# Design review: a minibinder for a pyridoxamine 5'-phosphate oxidase family protein

The target was a pyridoxamine 5'-phosphate oxidase family protein from Actinomycetes.

Target sequence: MRSTTYCNLVTTGPAGPTARLVQPFPADDELVVHLGTDPTSRKARQIRADDNVLLVYQRDRDRACVVAYCRARIQEDPATARRYFMPSWRAFWPDGPGDDFVVIRCEPYALEIWDARRGITPPPFGRRCARLEYRDDGVWELDDV

Starting binder, the first reference: GYLSRSEFIYLARKALKQLKAEGFSKSQLKKLRDFFDREIPIGKMTLEEFNFYVAFFRNLFGD

Predicted starting complex, target first:
Amino acid sequence: MRSTTYCNLVTTGPAGPTARLVQPFPADDELVVHLGTDPTSRKARQIRADDNVLLVYQRDRDRACVVAYCRARIQEDPATARRYFMPSWRAFWPDGPGDDFVVIRCEPYALEIWDARRGITPPPFGRRCARLEYRDDGVWELDDV
Amino acid sequence: GYLSRSEFIYLARKALKQLKAEGFSKSQLKKLRDFFDREIPIGKMTLEEFNFYVAFFRNLFGD
Repeated sequence: MRSTTYCNLVTTGPAGPTARLVQPFPADDELVVHLGTDPTSRKARQIRADDNVLLVYQRDRDRACVVAYCRARIQEDPATARRYFMPSWRAFWPDGPGDDFVVIRCEPYALEIWDARRGITPPPFGRRCARLEYRDDGVWELDDV
Repeated sequence: GYLSRSEFIYLARKALKQLKAEGFSKSQLKKLRDFFDREIPIGKMTLEEFNFYVAFFRNLFGD
């Protein structure tokens, strides 16, 4: 279990993509990823305008990369805020989450995986990632790439 | 060891000045400044913890 996993969140702006390091919660059993942030930030504004985002997980030691293609939603309801608000965040929100805190919910619809250490480098010669797409029946399917 | 009071104040001012130059808003910077103001009288902040909280602030509030 990873309590402090960093990834790059890629959002879309008028001048093209922007990316920043974020610290999301571990994916749940349905691979949904949540993170807390400031609702006035550029990443939050860009998600409100365009909900297609990438979560890029890279582990250089393992020569591995996972790209999650997601639909993102800004969640502002108090119940969601209370569920995901970490106690350590009281450093900057001493009274807990208010209207100055939001949760971003990222629902993946495709995954692209490259993992040299685990041999996930499909032919020919490891130049392509493995791609999984979420089907309408709720099952992840490996694509021919 | 723990930062002295004067060391902590110096580092806090330097960090807030740098973050302002990077474009963090007054309301965002107030959250970090209020955190430092609560921690300075306690006197139990190491340099490693100070650097962690500045990075933690950047992660949560960054664009």

Nothing was measured at the bench: all structures and effects on binding are a model's predictions.

## 1. Phenylalanine 57 to methionine

Phe57, in the binder's third helix, rested against target Phe92. With methionine there, the modelled interface deteriorated sharply. Met57 still reached Phe92, but binder Phe35 no longer did. A flexible chain probably supported this aromatic cluster less well than a flat ring.

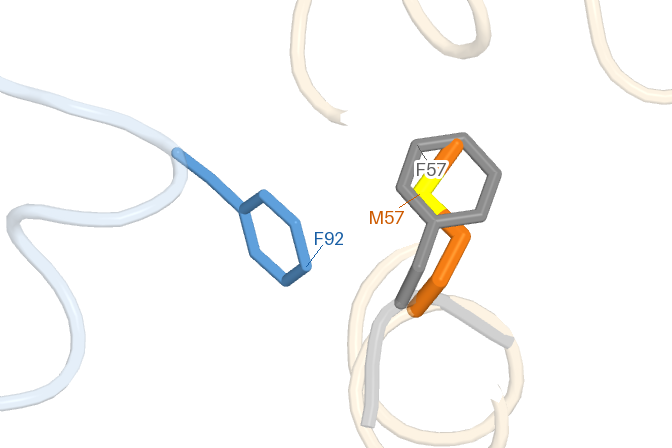
Phenylalanine 57 to methionine beside target Phe92, with the old side chain gray, the new one orange and the target blue. Each close-up shows one of several predicted models, with close polar atoms joined by dashes; only those that persist from model to model count as bonds in the text.

## 2. Glutamine 28 to methionine

In the binder's second helix, Gln28 formed a hydrogen bond with target Asp38. The modelled interface deteriorated on substitution. Methionine lay against target Asp38 and Ser41, but nonpolar contact was likely a poor exchange for hydrogen bonding to a carboxylate.

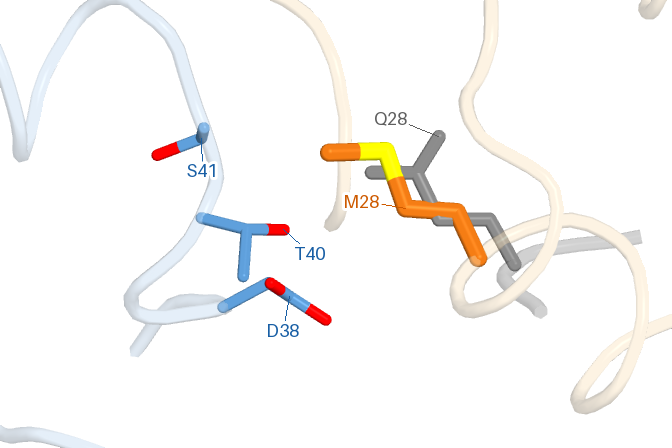
Glutamine 28 to methionine, with target Asp38, Thr40 and Ser41.

## 3. Phenylalanine 35 to histidine and arginine 38 to lysine

Both positions lay in the binder's second helix. Phe35 touched target Ala91 and Phe92, while Arg38 hydrogen-bonded to the Ala91 backbone and met target Pro94. This candidate's modelled interface deteriorated. Histidine kept only Ala91, and lysine found no lasting partner. Reduced coverage of this nonpolar patch may have been responsible.

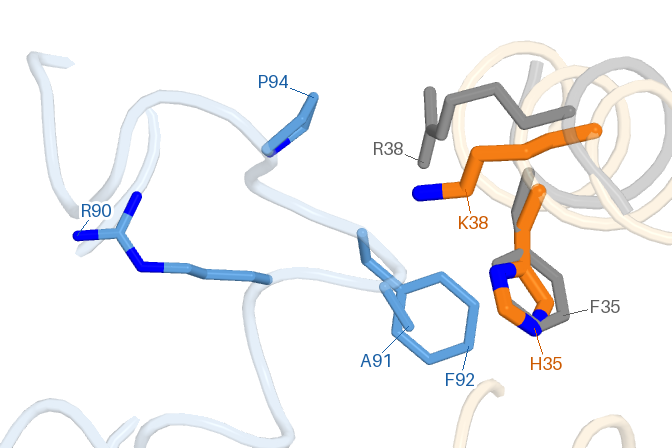
Phenylalanine 35 to histidine and arginine 38 to lysine, near target Ala91, Phe92 and Pro94.

## 4. Arginine 38 to tryptophan and phenylalanine 61 to leucine

Binder Arg38 reached target Ala91 and Pro94, and Phe61, ending the third helix, sat against target Asp38, Phe92 and Trp93. Together, the substitutions made the modelled interface deteriorate. Leucine kept the same neighbours, whereas tryptophan made no stable contact. Either the smaller leucine or the bulky, unpartnered tryptophan could have been the cause.

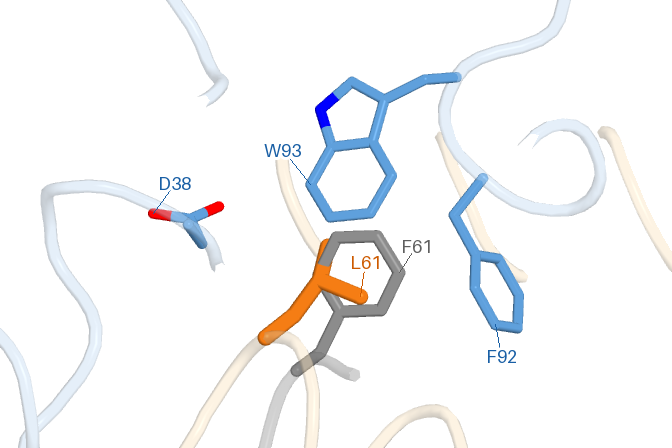
Phenylalanine 61 to leucine, with target Asp38, Phe92 and Trp93.

## 5. Serine 6 to glutamate and aspartate 63 to asparagine

Ser6, in the binder's first helix, had no regular target contact. The binder's last residue, Asp63, engaged target Arg20, Arg42 and Lys43, largely through hydrogen bonds involving backbone atoms. The modelled interface improved, and this candidate became the reference.

Asn63 kept the backbone bonds to Arg20 and Lys43, settled against Arg20, and bonded to the side chain of Arg42 instead of its backbone. A neutral amide may have fitted well despite the basic surroundings, but its effect was never separated from that of Glu6.

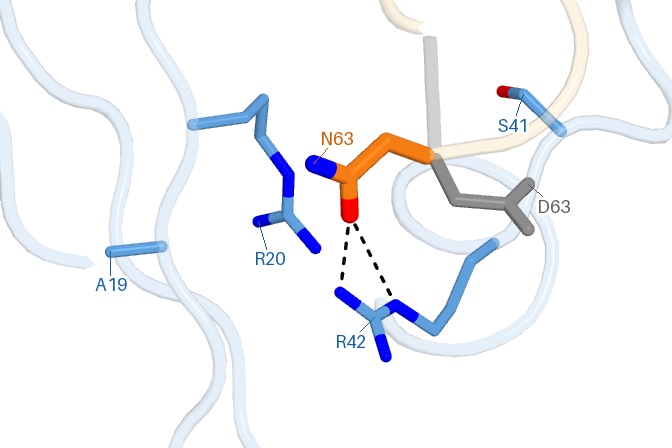
Aspartate 63 to asparagine, with target Arg20, Ser41 and Arg42.

## 6. Leucine 60 to phenylalanine and phenylalanine 61 to methionine

Binder Leu60 nestled among target Trp89, Phe92 and Trp93, its backbone bonded to target Thr37 and Asp38. Its neighbour Phe61 touched Asp38, Phe92 and Trp93. Replacing both caused the modelled interface to deteriorate. Phe60 lost Phe92, Met61 kept its predecessor's partners, and binder Gln28 lost its bond to Asp38. Shape therefore seemed to matter here as well as hydrophobicity.

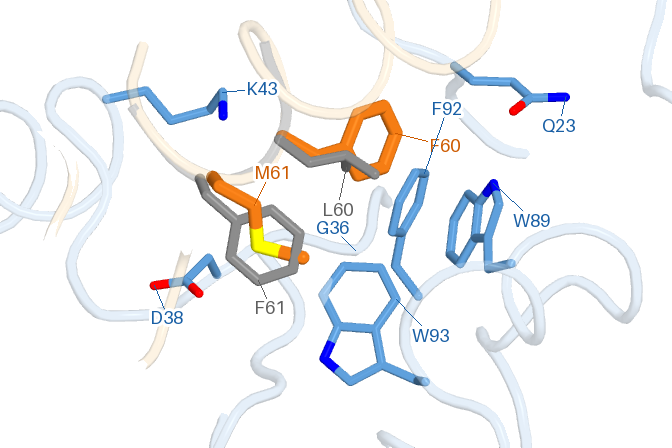
Leucine 60 to phenylalanine and phenylalanine 61 to methionine, among target Asp38, Trp89, Phe92 and Trp93.

## 7. Lysine 26 to glutamate

Lys26, in the binder's second helix, had no persistent partner on the target. The modelled interface was essentially unchanged, and the reference stayed. Glutamate made no lasting contact either, which probably explained why the charge reversal was tolerated.

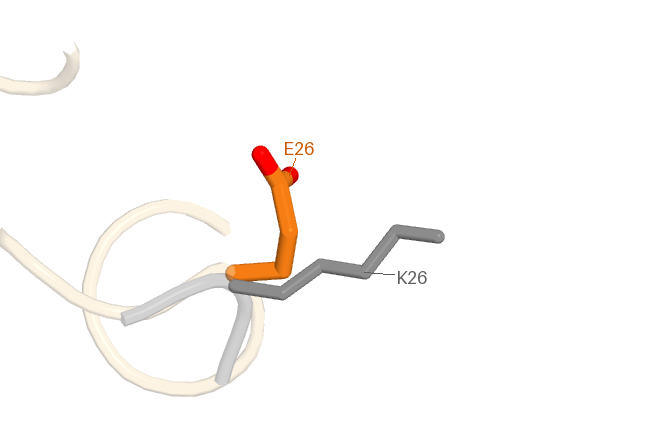
Lysine 26 to glutamate, with no target residue near enough to show.

## 8. Glycine 1 to serine and lysine 26 to glutamate

The same charge reversal was paired with a substitution at the binder's N-terminus; neither old residue steadily touched the target. The modelled interface improved, and both substitutions entered the reference. Neither new residue engaged the target, although binder Lys31 gained contact with target Phe92. Since Glu26 alone had been neutral, Ser1 likely mattered, by itself or in combination, but the contacts did not reveal how.

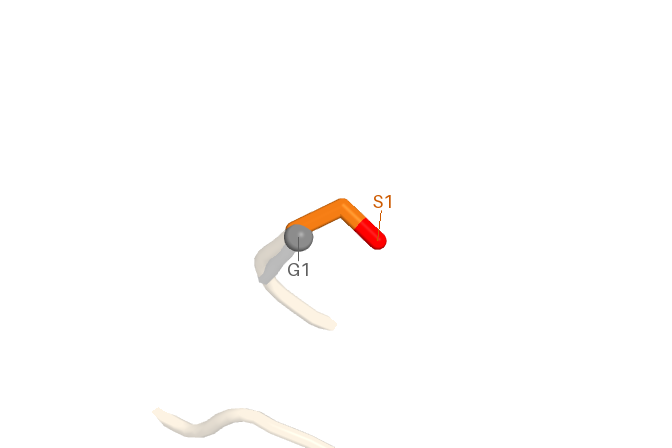
Glycine 1 to serine, with the old binder overlaid on the new pose and no target residue close enough to draw.

## 9. Proline 41 to lysine

Pro41, in the binder's second helix, made no sustained target contact. The modelled interface deteriorated with lysine in its place. Lysine also found no partner, and binder Lys31 lost target Phe92. Proline may have maintained a useful local helix shape, though no direct contact explained the result.

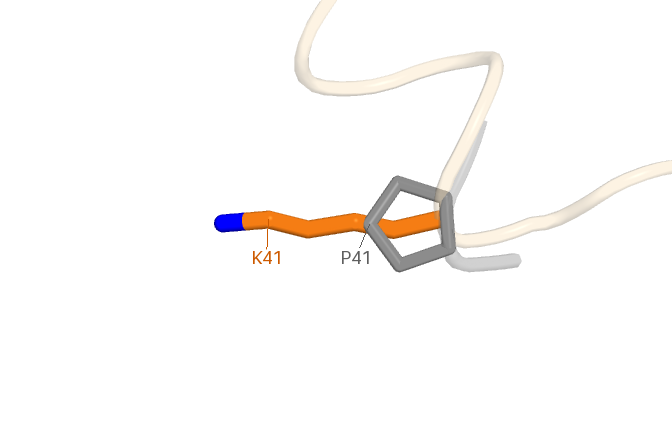
Proline 41 to lysine, with no target residue in drawing range.

## 10. Glycine 62 to leucine

Gly62, just past the binder's third helix, hydrogen-bonded through its backbone to target Lys43. A large deterioration of the modelled interface followed the substitution. The backbone now bonded to target Arg42, while binder Tyr53, Phe56 and Leu60 lost target Ala91, Ser88 and Trp89, respectively. Glycine's conformational freedom probably let the tail dock without disturbing the helix.

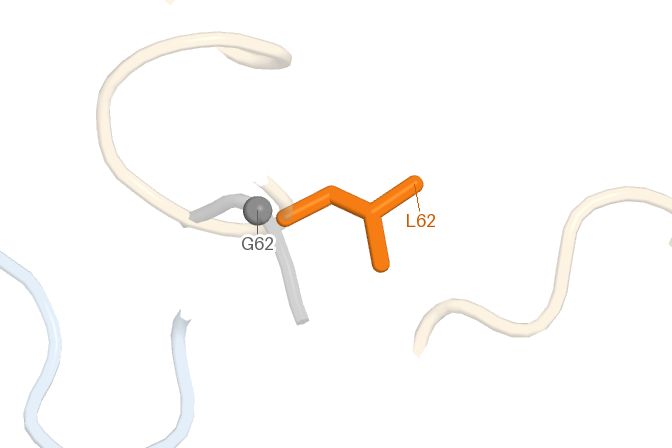
Glycine 62 to leucine, with the old binder superimposed on the new pose and no target residue near enough to show.

## 11. Phenylalanine 56 to glutamate

Phe56, in the binder's third helix, lay across target Ser88, Trp89 and Phe92. With glutamate the modelled interface improved, giving a new reference.

Glu56 formed a salt bridge with target Arg2 and a hydrogen bond with Trp89 while still touching Phe92. Binder Phe52 picked up Ser88, although binder Phe35 lost Phe92. Glutamate apparently suited this mixed surface because its carboxylate could pair with the arginine and the indole NH while its methylene groups preserved some packing.

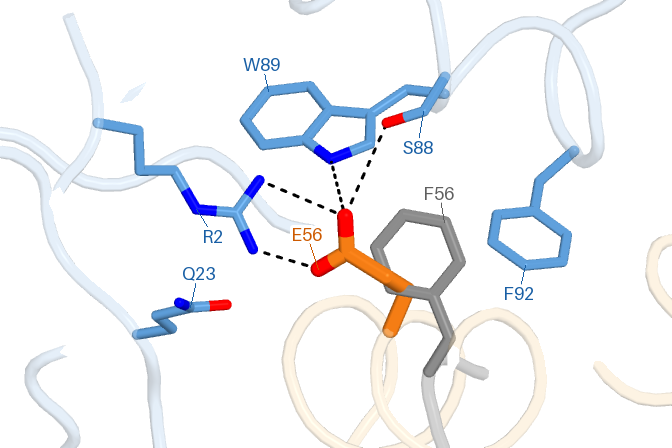
Phenylalanine 56 to glutamate, with target Arg2, Ser88, Trp89 and Phe92.

## 12. Phenylalanine 57 to isoleucine

Binder Phe57 still had target Phe92 as its sole partner. The modelled interface deteriorated severely in this candidate. Isoleucine retained the contact, just as methionine had, so merely touching Phe92 was not enough. Both results suggested a need for the ring, whether for aromatic packing or for bracing the binder's own helices.

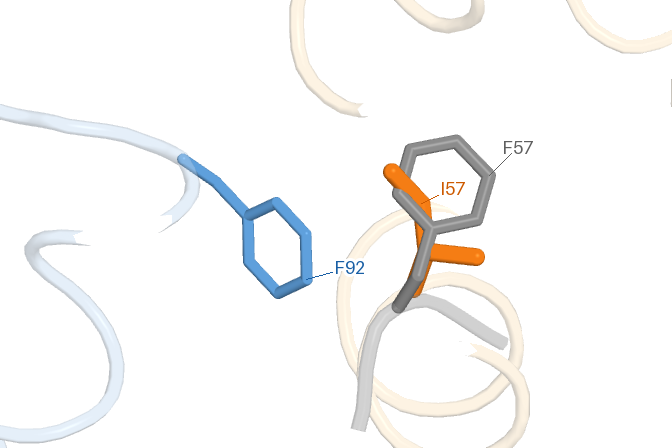
Phenylalanine 57 to isoleucine, beside target Phe92.

## 13. Phenylalanine 61 to tryptophan

Binder Phe61 fitted against target Asp38, Phe92 and Trp93. Enlarging the ring made the modelled interface deteriorate greatly. Tryptophan kept those neighbours and added a hydrogen bond to Asp38, but backbone bonds disappeared between binder Leu60 and Asp38 and between binder Asn63 and target Lys43. The extra bulk probably displaced the binder's C-terminal backbone.

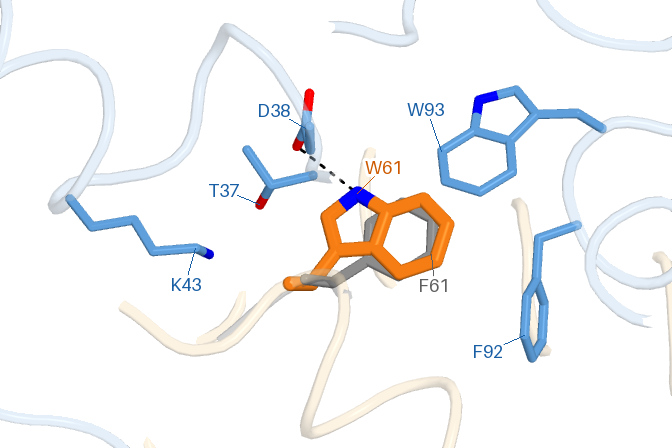
Phenylalanine 61 to tryptophan, with target Asp38, Lys43, Phe92 and Trp93.

## 14. Phenylalanine 52 to histidine and glutamate 56 to phenylalanine

On the binder's third helix, Phe52 touched target Ser88, and Glu56 engaged target Arg2, Trp89 and Phe92. The modelled interface deteriorated. His52 had no stable partner, and Phe56 recovered its earlier packing at the expense of the salt bridge and hydrogen bond. This agreed with candidate 11, although histidine may have shared the blame.

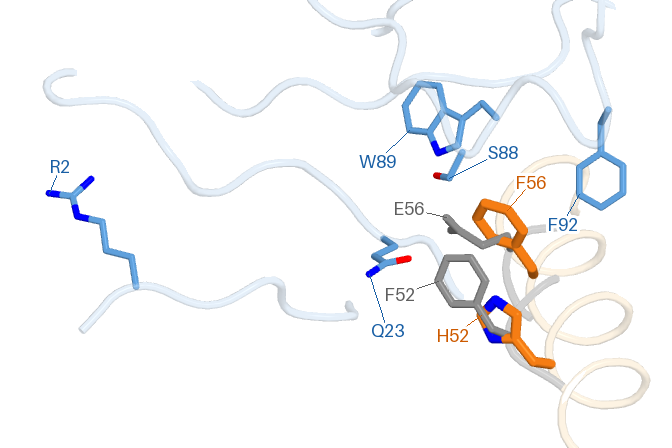
Phenylalanine 52 to histidine and glutamate 56 to phenylalanine, with target Arg2, Ser88, Trp89 and Phe92.

## 15. Leucine 60 to methionine and phenylalanine 61 to glutamate

Between them, binder Leu60 and Phe61 covered target Trp89, Phe92 and Trp93, and the Leu60 backbone bonded to target Thr37, Asp38 and Lys43. Here the modelled interface deteriorated steeply. Met60 lost those bonds and Trp93, while Glu61 lost Phe92 and sat close to Asp38. Repulsion between the carboxylates plausibly compounded the poorer packing, though neither substitution was tested alone.

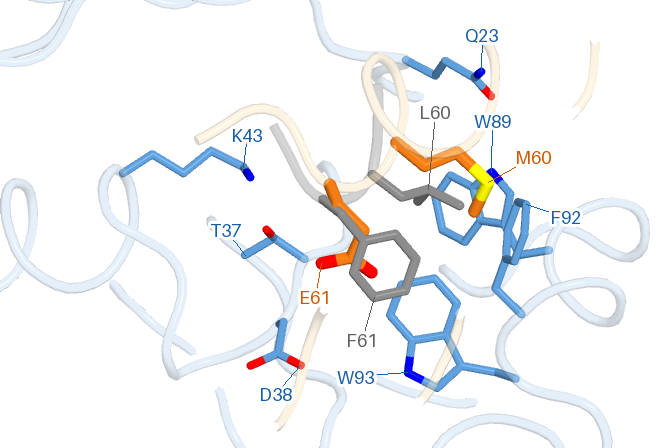
Leucine 60 to methionine and phenylalanine 61 to glutamate, with target Asp38, Lys43, Trp89, Phe92 and Trp93.

## 16. Arginine 38 to leucine

Binder Arg38 donated a hydrogen bond to the backbone of target Ala91. The modelled interface held roughly level, and the substitution was not kept. Leucine made no lasting contact, so the bond appeared dispensable. The accompanying substitutions may therefore have driven the losses in candidates 3 and 4, though those used other residues here and an earlier reference.

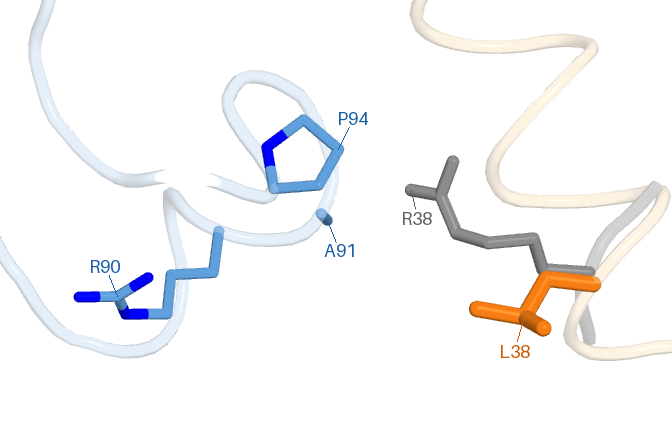
Arginine 38 to leucine, near target Arg90, Ala91 and Pro94.

## 17. Lysine 31 to glycine and glutamate 56 to aspartate

Lys31, in the binder's second helix, touched target Phe92 and formed a salt bridge with target Asp100; binder Glu56 engaged target Arg2, Trp89 and Phe92. The modelled interface deteriorated by a wide margin. Aspartate preserved glutamate's interactions, but glycine only grazed target Ala91, and binder Phe52 lost target Ser88. Losing the lysine's contacts and weakening its helix seemed the likelier cause, although the shorter acid could not be excluded.

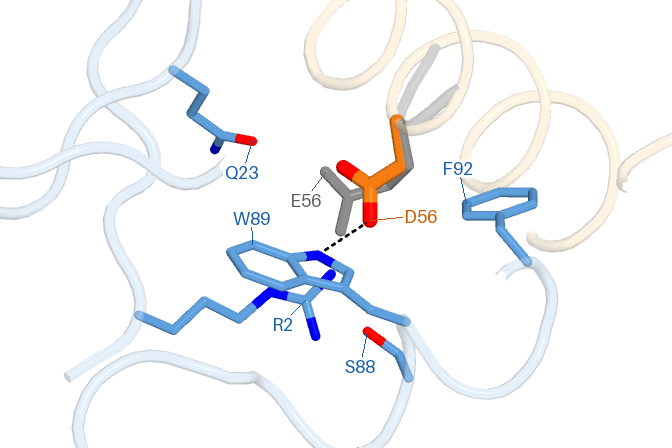
Glutamate 56 to aspartate, with target Arg2, Ser88, Trp89 and Phe92.

## 18. Tyrosine 53 to glutamate

Tyr53, in the binder's third helix, leaned on target Ala91. Substitution left the modelled interface much as it was, and the reference was retained. Glutamate only brushed Ala91 and target Phe92; binder Phe35 regained Phe92 as binder Phe52 lost target Ser88. The tyrosine probably contributed little, or these shifts offset one another.

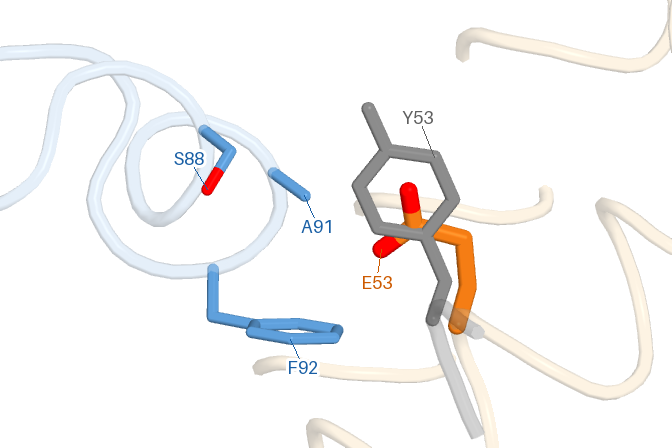
Tyrosine 53 to glutamate, with target Ser88, Ala91 and Phe92.

## The resulting design

Candidate 11 was the best overall, with a confidently modelled interface that had improved greatly over the start. It carried glycine 1 to serine, serine 6 to glutamate, lysine 26 to glutamate, phenylalanine 56 to glutamate and aspartate 63 to asparagine.

Final sequence: SYLSREEFIYLARKALKQLKAEGFSESQLKKLRDFFDREIPIGKMTLEEFNFYVAEFRNLFGN

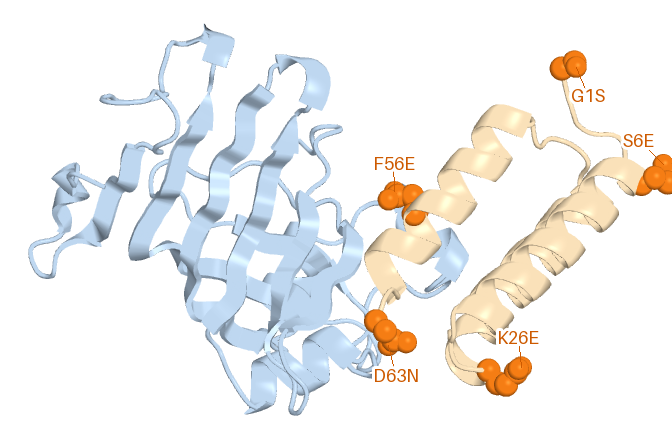
The final complex, with the target pale blue, the binder pale orange and side chains that differ from the start as orange spheres.

## What the target wants from a binder

The predictions favored a closely fitted hydrophobic core against target Trp89, Phe92 and Trp93. In the binder, this meant phenylalanine at 57 and 61 and, on the evidence of paired substitutions only, leucine at 60 and phenylalanine at 35. Binder Leu32 also touched Phe92 but was never varied.

Around that core, they favored matched polar partners: binder Glu56 for target Arg2 and Trp89, binder Gln28 for target Asp38, and probably binder Lys31 for target Asp100. The preferred tail had glycine at 62 and possibly asparagine at 63, offering backbone hydrogen bonds to target Arg20, Arg42 and Lys43. Binder positions 26, 38 and 53 each tolerated a very different side chain.

The predictions argued against removing the binder's ring at 57, enlarging it at 61, adding bulk at 62 and, less certainly, placing an acid beside target Asp38. They also favored keeping binder Pro41, even though it had no steady partner on the target.